The target is Translin from Chloroflexota.

Target sequence: MSIEQIVAGCVVQLESIHAARERAIAATRILVRQSANSIRAAHRGDFATARHLLEMAGEVVAELYDATAGAPEVRYAGYTQDALKEFAEAHLVVAFLAGDAPPTGEMIGVEPAAYLNGLAEAASELRRAILDDLRRGDVSRVEQLLTVMDDIYSALITVDYPEAITGGLRRSTDALRAVLERTRGDVTAALRQEQLTAAMQALEARLNVD

Starting minibinder sequence: RRRRRRRRRRDDDDDGEDFFLEMRKKNKKQFMKLKKKVAKYMANGGNDPEVIEEFGEIVEMFDSL

The two are predicted to dock like this:
């Protein structure tokens, strides 16, 4: 076998990897967009739209896996795994905000590292929902969402494997801790301010009684 | 990509701080208004012990926040 023939054989494999990469990049762009749009819909309480977008995103995940079936270097590339992380995050945010049980990684086709990092980011995203609710004067699910954030953090700190295996989960978990601590403080401050508001309104009403 | 992710999450983080500042400003204005109403009430001979006690509790809450 000539050197030329050996090199040509490598080029055939590179062409296959390049084709897989082109398909995967196109799919990941759609997946990230649909996942982000689903999260936005969930924050506005439009769970029908949020779930529809996740169904469409699930079809894109299937295309992504088909595109990368013969190209593990594309399947496990950062752009592929980051998009799958975003998809997992979207599923989890929708479930938590709707009050539904969260899906497992197996149910949505996301492997452990991407799923666990998505779970950490979903927990941080719940801070946004809590603050939005507080702005509207709606405290009905604030304690529930804080409990979800705390349960996620408490579970994630038990994962003890190298960052190369977990996709940087320790960093994601540390970020969640900061968000959780800040969110707890913010909720406490908001509730104390509301208590002050209510007390002032009650006294004003007493002073205005004929 | 990293900048886009940070921007998405950071866009919402700043709103929390603005929200608390607005709450504090609104309550400060309401407290000053209430303080004037209580002073006028007392100046007009008001002496209801519940009014005095409730205002004292409000002052403590306001001062602690």
């Amino acid at each position: 076998m000539s050197i030329e023939q050996i090199v040509a054989g490598c080029v055939v494999q590179l062409e296959s990897i390049h084709a897989a990469r082109e398909r995967a990049i196109a799919a990941t762009r759609i997946l990230v967009r649909q996942s982000a749009n689903s999260i936005r819909a969930a924050h506005r309480g439009d769970f029908a739209t949020a779930r529809h977008l996740l169904e469409m995103a699930g079809e894109v995940v299937a295309e992504l896996y088909d595109a990368t079936a013969g190209a593990p270097e594309v399947r496990y590339a950062g752009y592929t795994q980051d998009a799958l992380k975003e998809f997992a995050e979207a599923h989890l945010v929708v479930a938590f905000l709707a009050g539904d049980a969260p899906p497992t990684g197996e149910m949505i086709g996301v492997e452990p590292a991407a799923y666990l990092n998505g779970l950490a980011e979903a927990a941080s995203e719940l801070r946004r929902a809590i603050l939005d609710d507080l702005r509207r004067g709606d405290v009905s699910r604030v304690e529930q969402l804080l409990t979800v954030m705390d349960d996620i953090y408490s579970a994630l700190i038990t994962v003890d494997y190298p960052e190369a295996i977990t996709g940087g989960l320790r960093r994601s978990t540390d970020a969640l801790r900061a968000v959780l601590e800040r969110t707890r403080g913010d909720v406490t401050a908001a509730l104390r301010q509301e208590q002050l508001t209510a007390a002032m309104q009650a006294l004003e009403a007493r002073l205005n009684v004929d | 990509r990293r900048r886009r992710r940070r921007r998405r999450r950071r866009d919402d983080d700043d709103d929390g701080e603005d929200f608390f500042l607005e709450m504090r400003k609104k309550n400060k204005k309401q407290f000053m208004k209430l303080k004037k109403k209580v002073a006028k009430y007392m100046a007009n001979g008001g002496n209801d012990p519940e009014v005095i006690e409730e205002f004292g509790e409000i002052v403590e809450m306001f001062d602690s926040l």

All structures and binding effects described here, however plausible, are computed predictions rather than measurements.

The first variant is Arg9Lys/Phe55Tyr, with the starting design as the template. Binder Arg9, in the first helix, forms a salt bridge with target Glu89, and Phe55, in the second, rests against target Leu203. With these edits adopted, the binder is predicted to hold the target about as before. Lys9 keeps the bridge and also reaches target Glu125, while Tyr55 stays on Leu203. Preserving the charge and the aromatic ring probably explains the small effect.

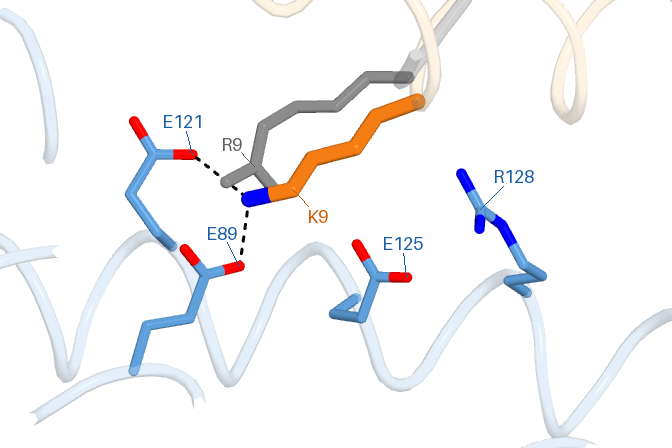
Arg9Lys near target Glu89, Glu121, Glu125 and Arg128, with the old side chain gray, the new one orange and target residues blue. In every panel, a dashed line is a polar contact in that particular model; a bond that most other predictions lack is treated as absent in the text.

In Phe19Tyr/Val38Phe, both in the first helix, the original Phe19 lies against target Leu134 and Arg135, while Val38 only grazes target Leu203 and Leu207. The modeled complex suggests no real change in binding. Tyr19 keeps its neighbors and adds a hydrogen bond to the Leu134 backbone. Phe38 hardly reaches Leu207, and binder Val51 loses touch with that leucine, so the extra bulk seems to buy little.

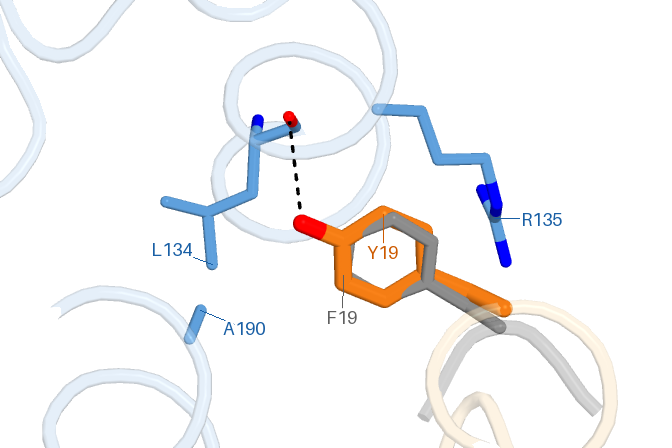
Phe19Tyr beside target Leu134, Arg135 and Ala190.

Phe20Gln/Lys37His replaces a ring that meets target Asp186 and Ala190, and a lysine that leans on target Glu204. In the prediction, the change seems to do little. Gln20 hydrogen-bonds to Asp186 and touches target Ala189, while His37 hydrogen-bonds to Glu204 and reaches Leu207. Binder Phe19 now contacts Asp186 and Ala190, perhaps making up for the missing ring.

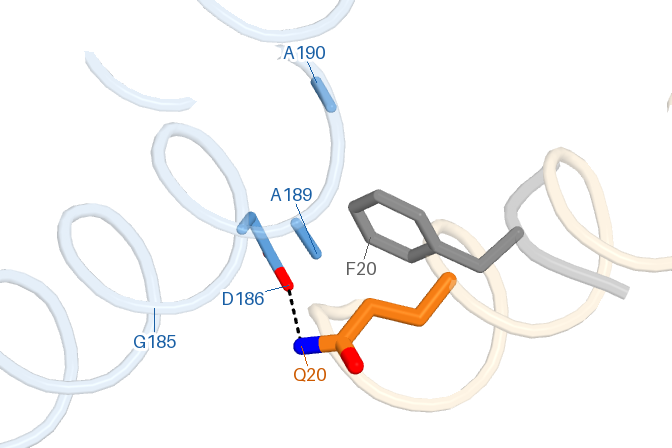
Phe20Gln with target Gly185, Asp186, Ala189 and Ala190.

Ile58Val/Ser64Gln alters the second helix, where Ile58 sits against target Ala199, Met200 and Leu203, and Ser64 just brushes target Arg192. Predicted binding afterward is about the same. Val58 gives up Leu203 but holds the other contacts, and Gln64 finds no lasting partner. A slightly smaller hydrophobic residue apparently suffices at 58.

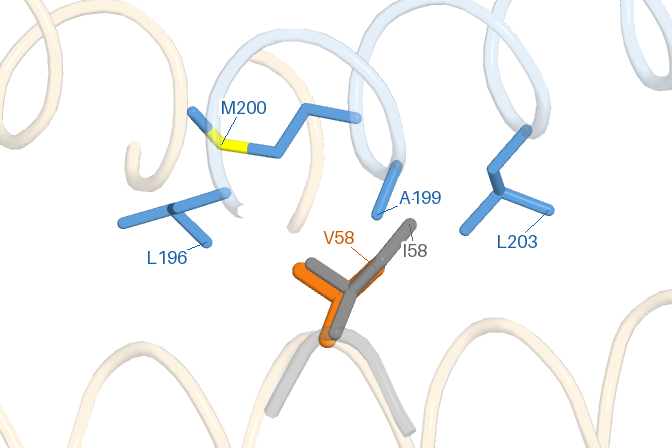
Ile58Val facing target Leu196, Ala199, Met200 and Leu203.

Next comes Asp12Thr/Lys37Leu. Binder Asp12, in the first helix, makes a salt bridge with target Arg128, and Lys37 lies along Glu204. Carrying these edits, the binder is essentially unchanged in modeled binding. Thr12 has no stable contact, Leu37 still touches Glu204, and binder Lys33 joins it there. Neither original charge appears essential.

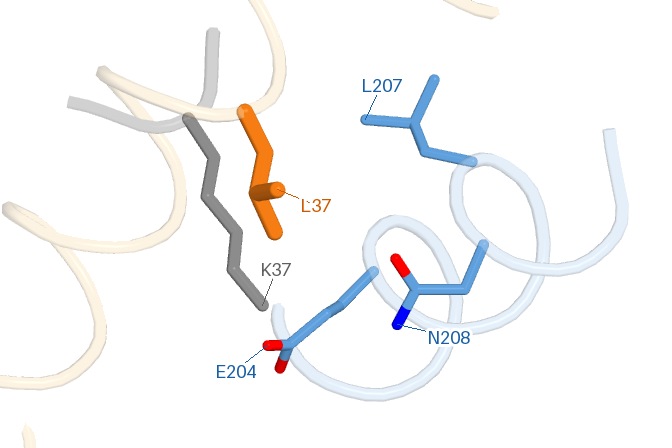
Lys37Leu near target Glu204, Leu207 and Asn208.

Glu50Tyr/Glu54Asp changes two acids of the second helix, each forming a salt bridge with target Arg206. The computed effect on binding is neutral. Asp54 maintains its bridge despite being shorter, whereas Tyr50 scarcely meets the arginine. One acidic partner may be enough for Arg206.

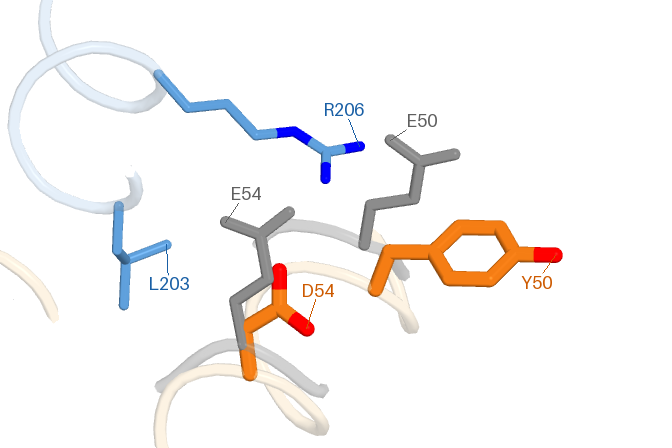
Glu54Asp and Glu50Tyr with target Leu203 and Arg206.

Arg9Gly/Asp12Leu replaces the binder's partners for target Glu89 and Arg128. Once this variant is adopted, the binder is expected to bind much as the template does. Gly9 makes no persistent contact, and Leu12 settles against target Arg127. New salt bridges, from binder Arg8 to target Glu125 and from binder Asp13 to target Arg182, may offset those lost.

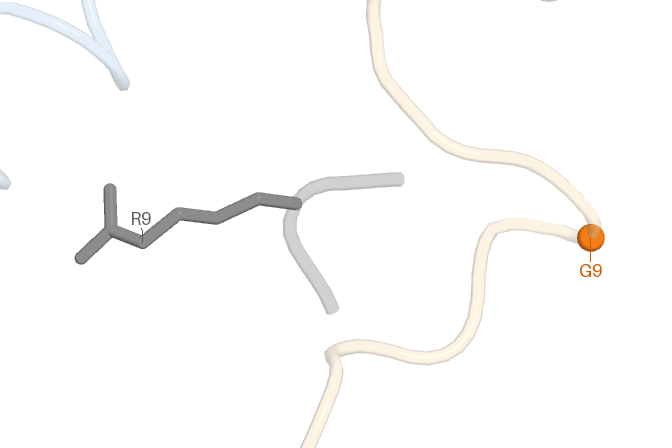
Arg9Gly, with the old binder overlaid on the new pose and no target residue near enough to draw.

Arg1Glu/Lys37His edits the binder's N-terminal residue, which has no regular partner, and the lysine beside target Glu204. The model suggests that binding stays about level with the template. Glu1 is also unengaged, which may be why reversing the charge matters little. His37 repeats its hydrogen bond to Glu204 and its contact with Leu207, again without a net gain.

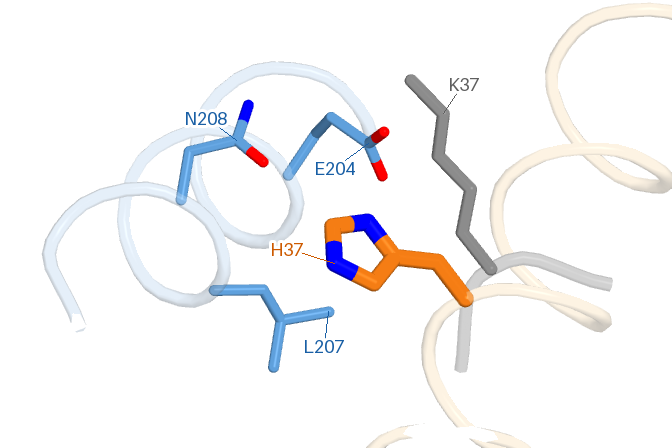
Lys37His beside target Glu204, Leu207 and Asn208.

In Gln30Met/Leu34Arg, both original residues of the first helix touch target Met200, and Leu34 also meets Leu203 and Glu204. The change seems to hurt predicted binding. Met30 lies against target Thr197 and Met200. Arg34 gains a salt bridge to Glu204 and a hydrogen bond to the Met200 backbone, but loses Leu203. Putting a charge into this hydrophobic patch plausibly costs more than the polar bonds repay, although neither edit is tested alone.

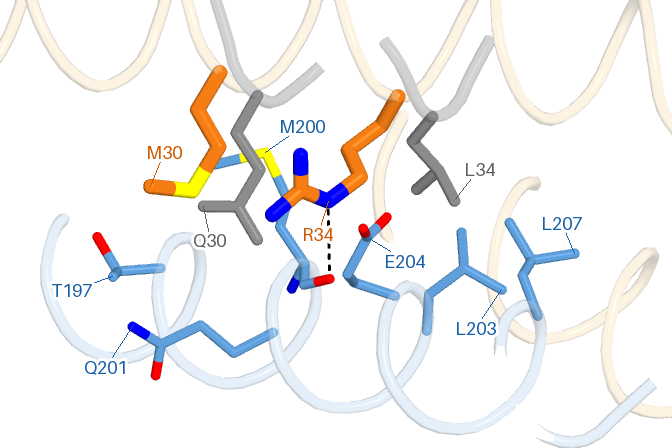
Leu34Arg and Gln30Met with target Thr197, Met200, Gln201, Leu203, Glu204 and Leu207.

Arg9Tyr/Phe31Arg replaces the arginine paired with target Glu89 and a ring in the first helix that covers target Met200. Binding after these edits is predicted to be weaker. Tyr9 has no settled contact, and Arg31 only skims Met200. Since the Gly9 variant loses the same salt bridge without a penalty, the likelier cause is trading the hydrophobic ring at 31 for a charge, though this is not isolated.

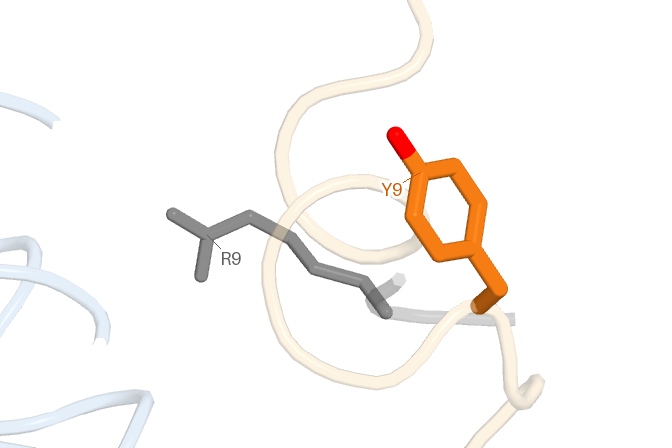
Arg9Tyr, with the old binder superposed on the new pose and no target residue within drawing range.

Arg1Leu/Glu50Tyr revisits the free N-terminus and one of the acids paired with target Arg206. Carrying it, the binder is comparable to the template in computed binding. Leu1 makes only glancing contact with target Ala36, and Tyr50 rests against Arg206. Binder Glu54 loses its bridge to that arginine, but binder Asp48 forms one, so nearby acids seem able to substitute for each other.

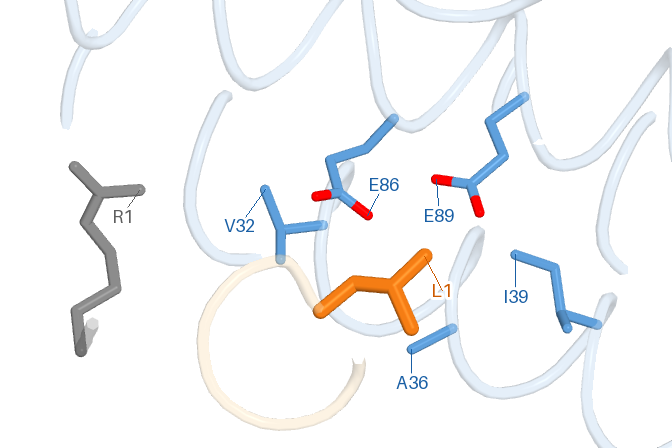
Arg1Leu near target Val32, Ala36, Ile39, Glu86 and Glu89, with the old binder overlaid on the new pose.

In Arg5Ser/Phe62Met, the original Arg5, in the first helix, pairs with target Glu86 but sits near the like-charged target Lys85. Phe62, in the second, contacts target Leu196. The predicted effect is neutral. Ser5 leaves the interface, shedding an attraction and a repulsion that may roughly cancel. Met62 stays on Leu196, which apparently does not require an aromatic partner.

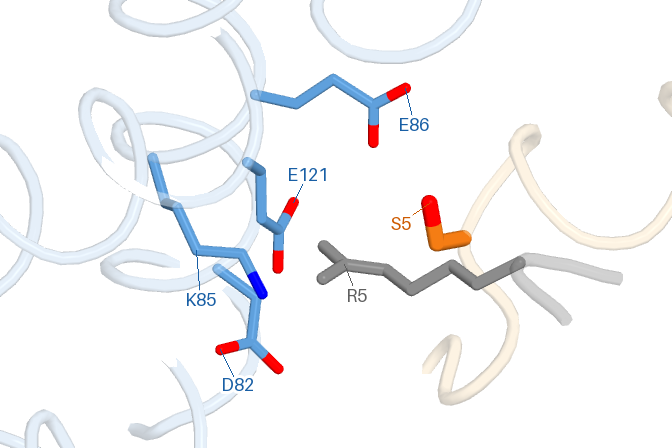
Arg5Ser with target Asp82, Lys85, Glu86 and Glu121.

Arg1Ser/Gly16Phe changes the unpartnered first residue and a glycine in the first helix that hardly touches target Leu131 and Arg135. With these edits, the binder is predicted to bind more tightly, and this variant becomes the template. Ser1 hydrogen-bonds to target Glu86. Phe16 spreads across target Leu131, Leu134, Arg135 and Asp186, displacing binder Phe20 from Asp186, and binder Asp13 bridges to target Arg182. A ring covering hydrophobic surface that glycine leaves bare is the most plausible source of the gain, but the serine may contribute.

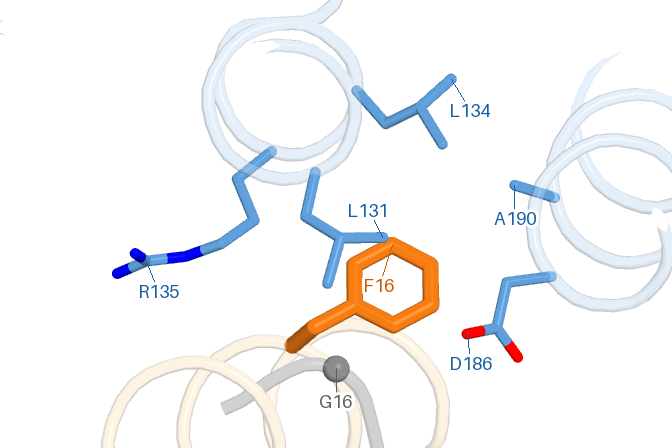
Gly16Phe among target Leu131, Leu134, Arg135, Asp186 and Ala190.

Asp12Leu/Phe20Met is made on this template, where Asp12 pairs with target Arg128 but lies close to the like-charged target Asp132, and Phe20 touches target Ala189, Ala190 and Gln193. The modeled complex suggests tighter binding, and both edits are carried into a new template. Leu12 fits against target Arg127, Arg128 and Leu131, while Met20 keeps the alanines. Leucine removes a repulsion and may extend the hydrophobic cluster around Phe16. The earlier Leu12 variant brings no gain, so the benefit could depend on Phe16, on keeping Arg9, or on Met20 itself.

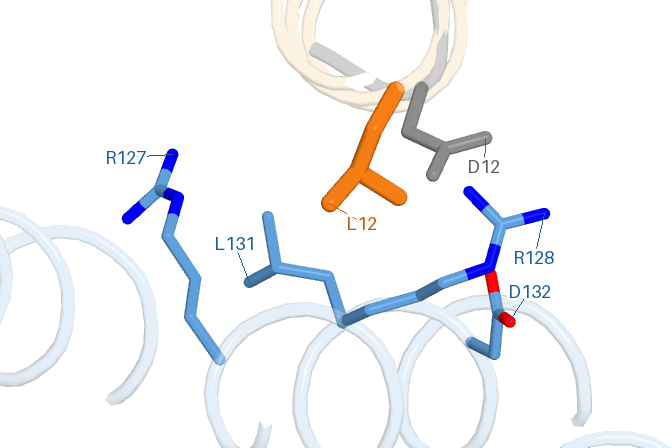
Asp12Leu with target Arg127, Arg128, Leu131 and Asp132.

Glu54Met/Ile58Val replaces an acid paired with target Arg206 and the isoleucine against target Ala199, Met200 and Leu203. The change seems to leave predicted binding where it is, and the template stays. Val58 again loses Leu203, but Met54 now touches that leucine and target Ala202, while binder Asp48 bridges to Arg206. The losses and gains probably balance.

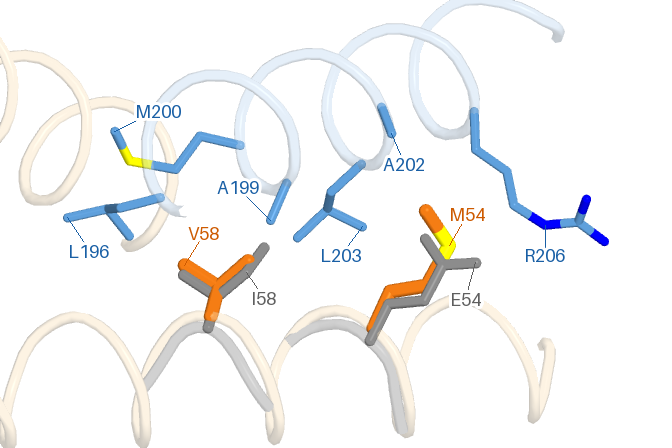
Ile58Val and Glu54Met facing target Leu196, Ala199, Met200, Ala202, Leu203 and Arg206.

The best design overall carries Arg1Ser/Asp12Leu/Gly16Phe/Phe20Met and is predicted to bind far better than the starting design.

Final sequence: SRRRRRRRRRDLDDDFEDFMLEMRKKNKKQFMKLKKKVAKYMANGGNDPEVIEEFGEIVEMFDSL

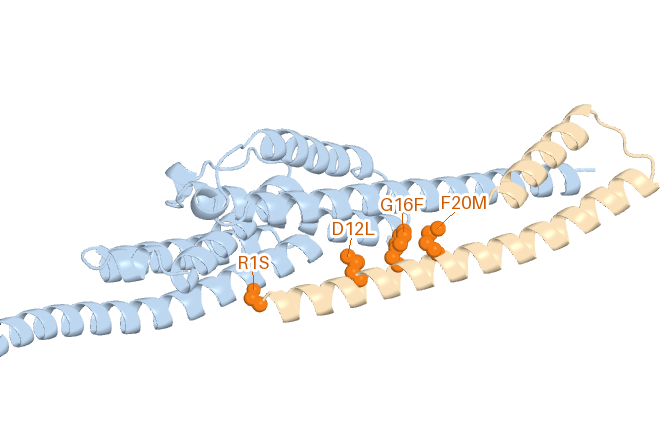
The final complex, with the target pale blue, the binder pale orange and side chains that differ from the start as orange spheres.

The predictions favor a binder that covers two hydrophobic regions of this target. Around target Leu131, Leu134, Ala189 and Ala190, they favor a large ring at binder position 16, an aromatic residue at 19, leucine at 12 and methionine at 20, bearing in mind that these edits arrive in pairs. Along target Leu196, Met200, Leu203 and Leu207, they favor keeping Phe31 and Leu34, supported by nonpolar or aromatic residues at 51, 55, 58 and 62. Conservative swaps are tolerated at 55, 58 and 62. Binder Asn27 hydrogen-bonds to target Gln193 and Thr197 between the two regions, but is never varied.

Charged contacts look more interchangeable. The modeled interface places binder arginines 5, 8 and 9 at the acidic patch around target Glu121 and Glu125, Asp13 by target Arg127 and Arg182, and acids at 50 and 54 by target Arg206. Positions 1 and 37 accept varied side chains, and the Ser1 hydrogen bond does not persist in the final complex. The predictions argue against leaving position 16 as glycine and against putting arginine at 31 or 34 beside target Met200, even where it gains a salt bridge.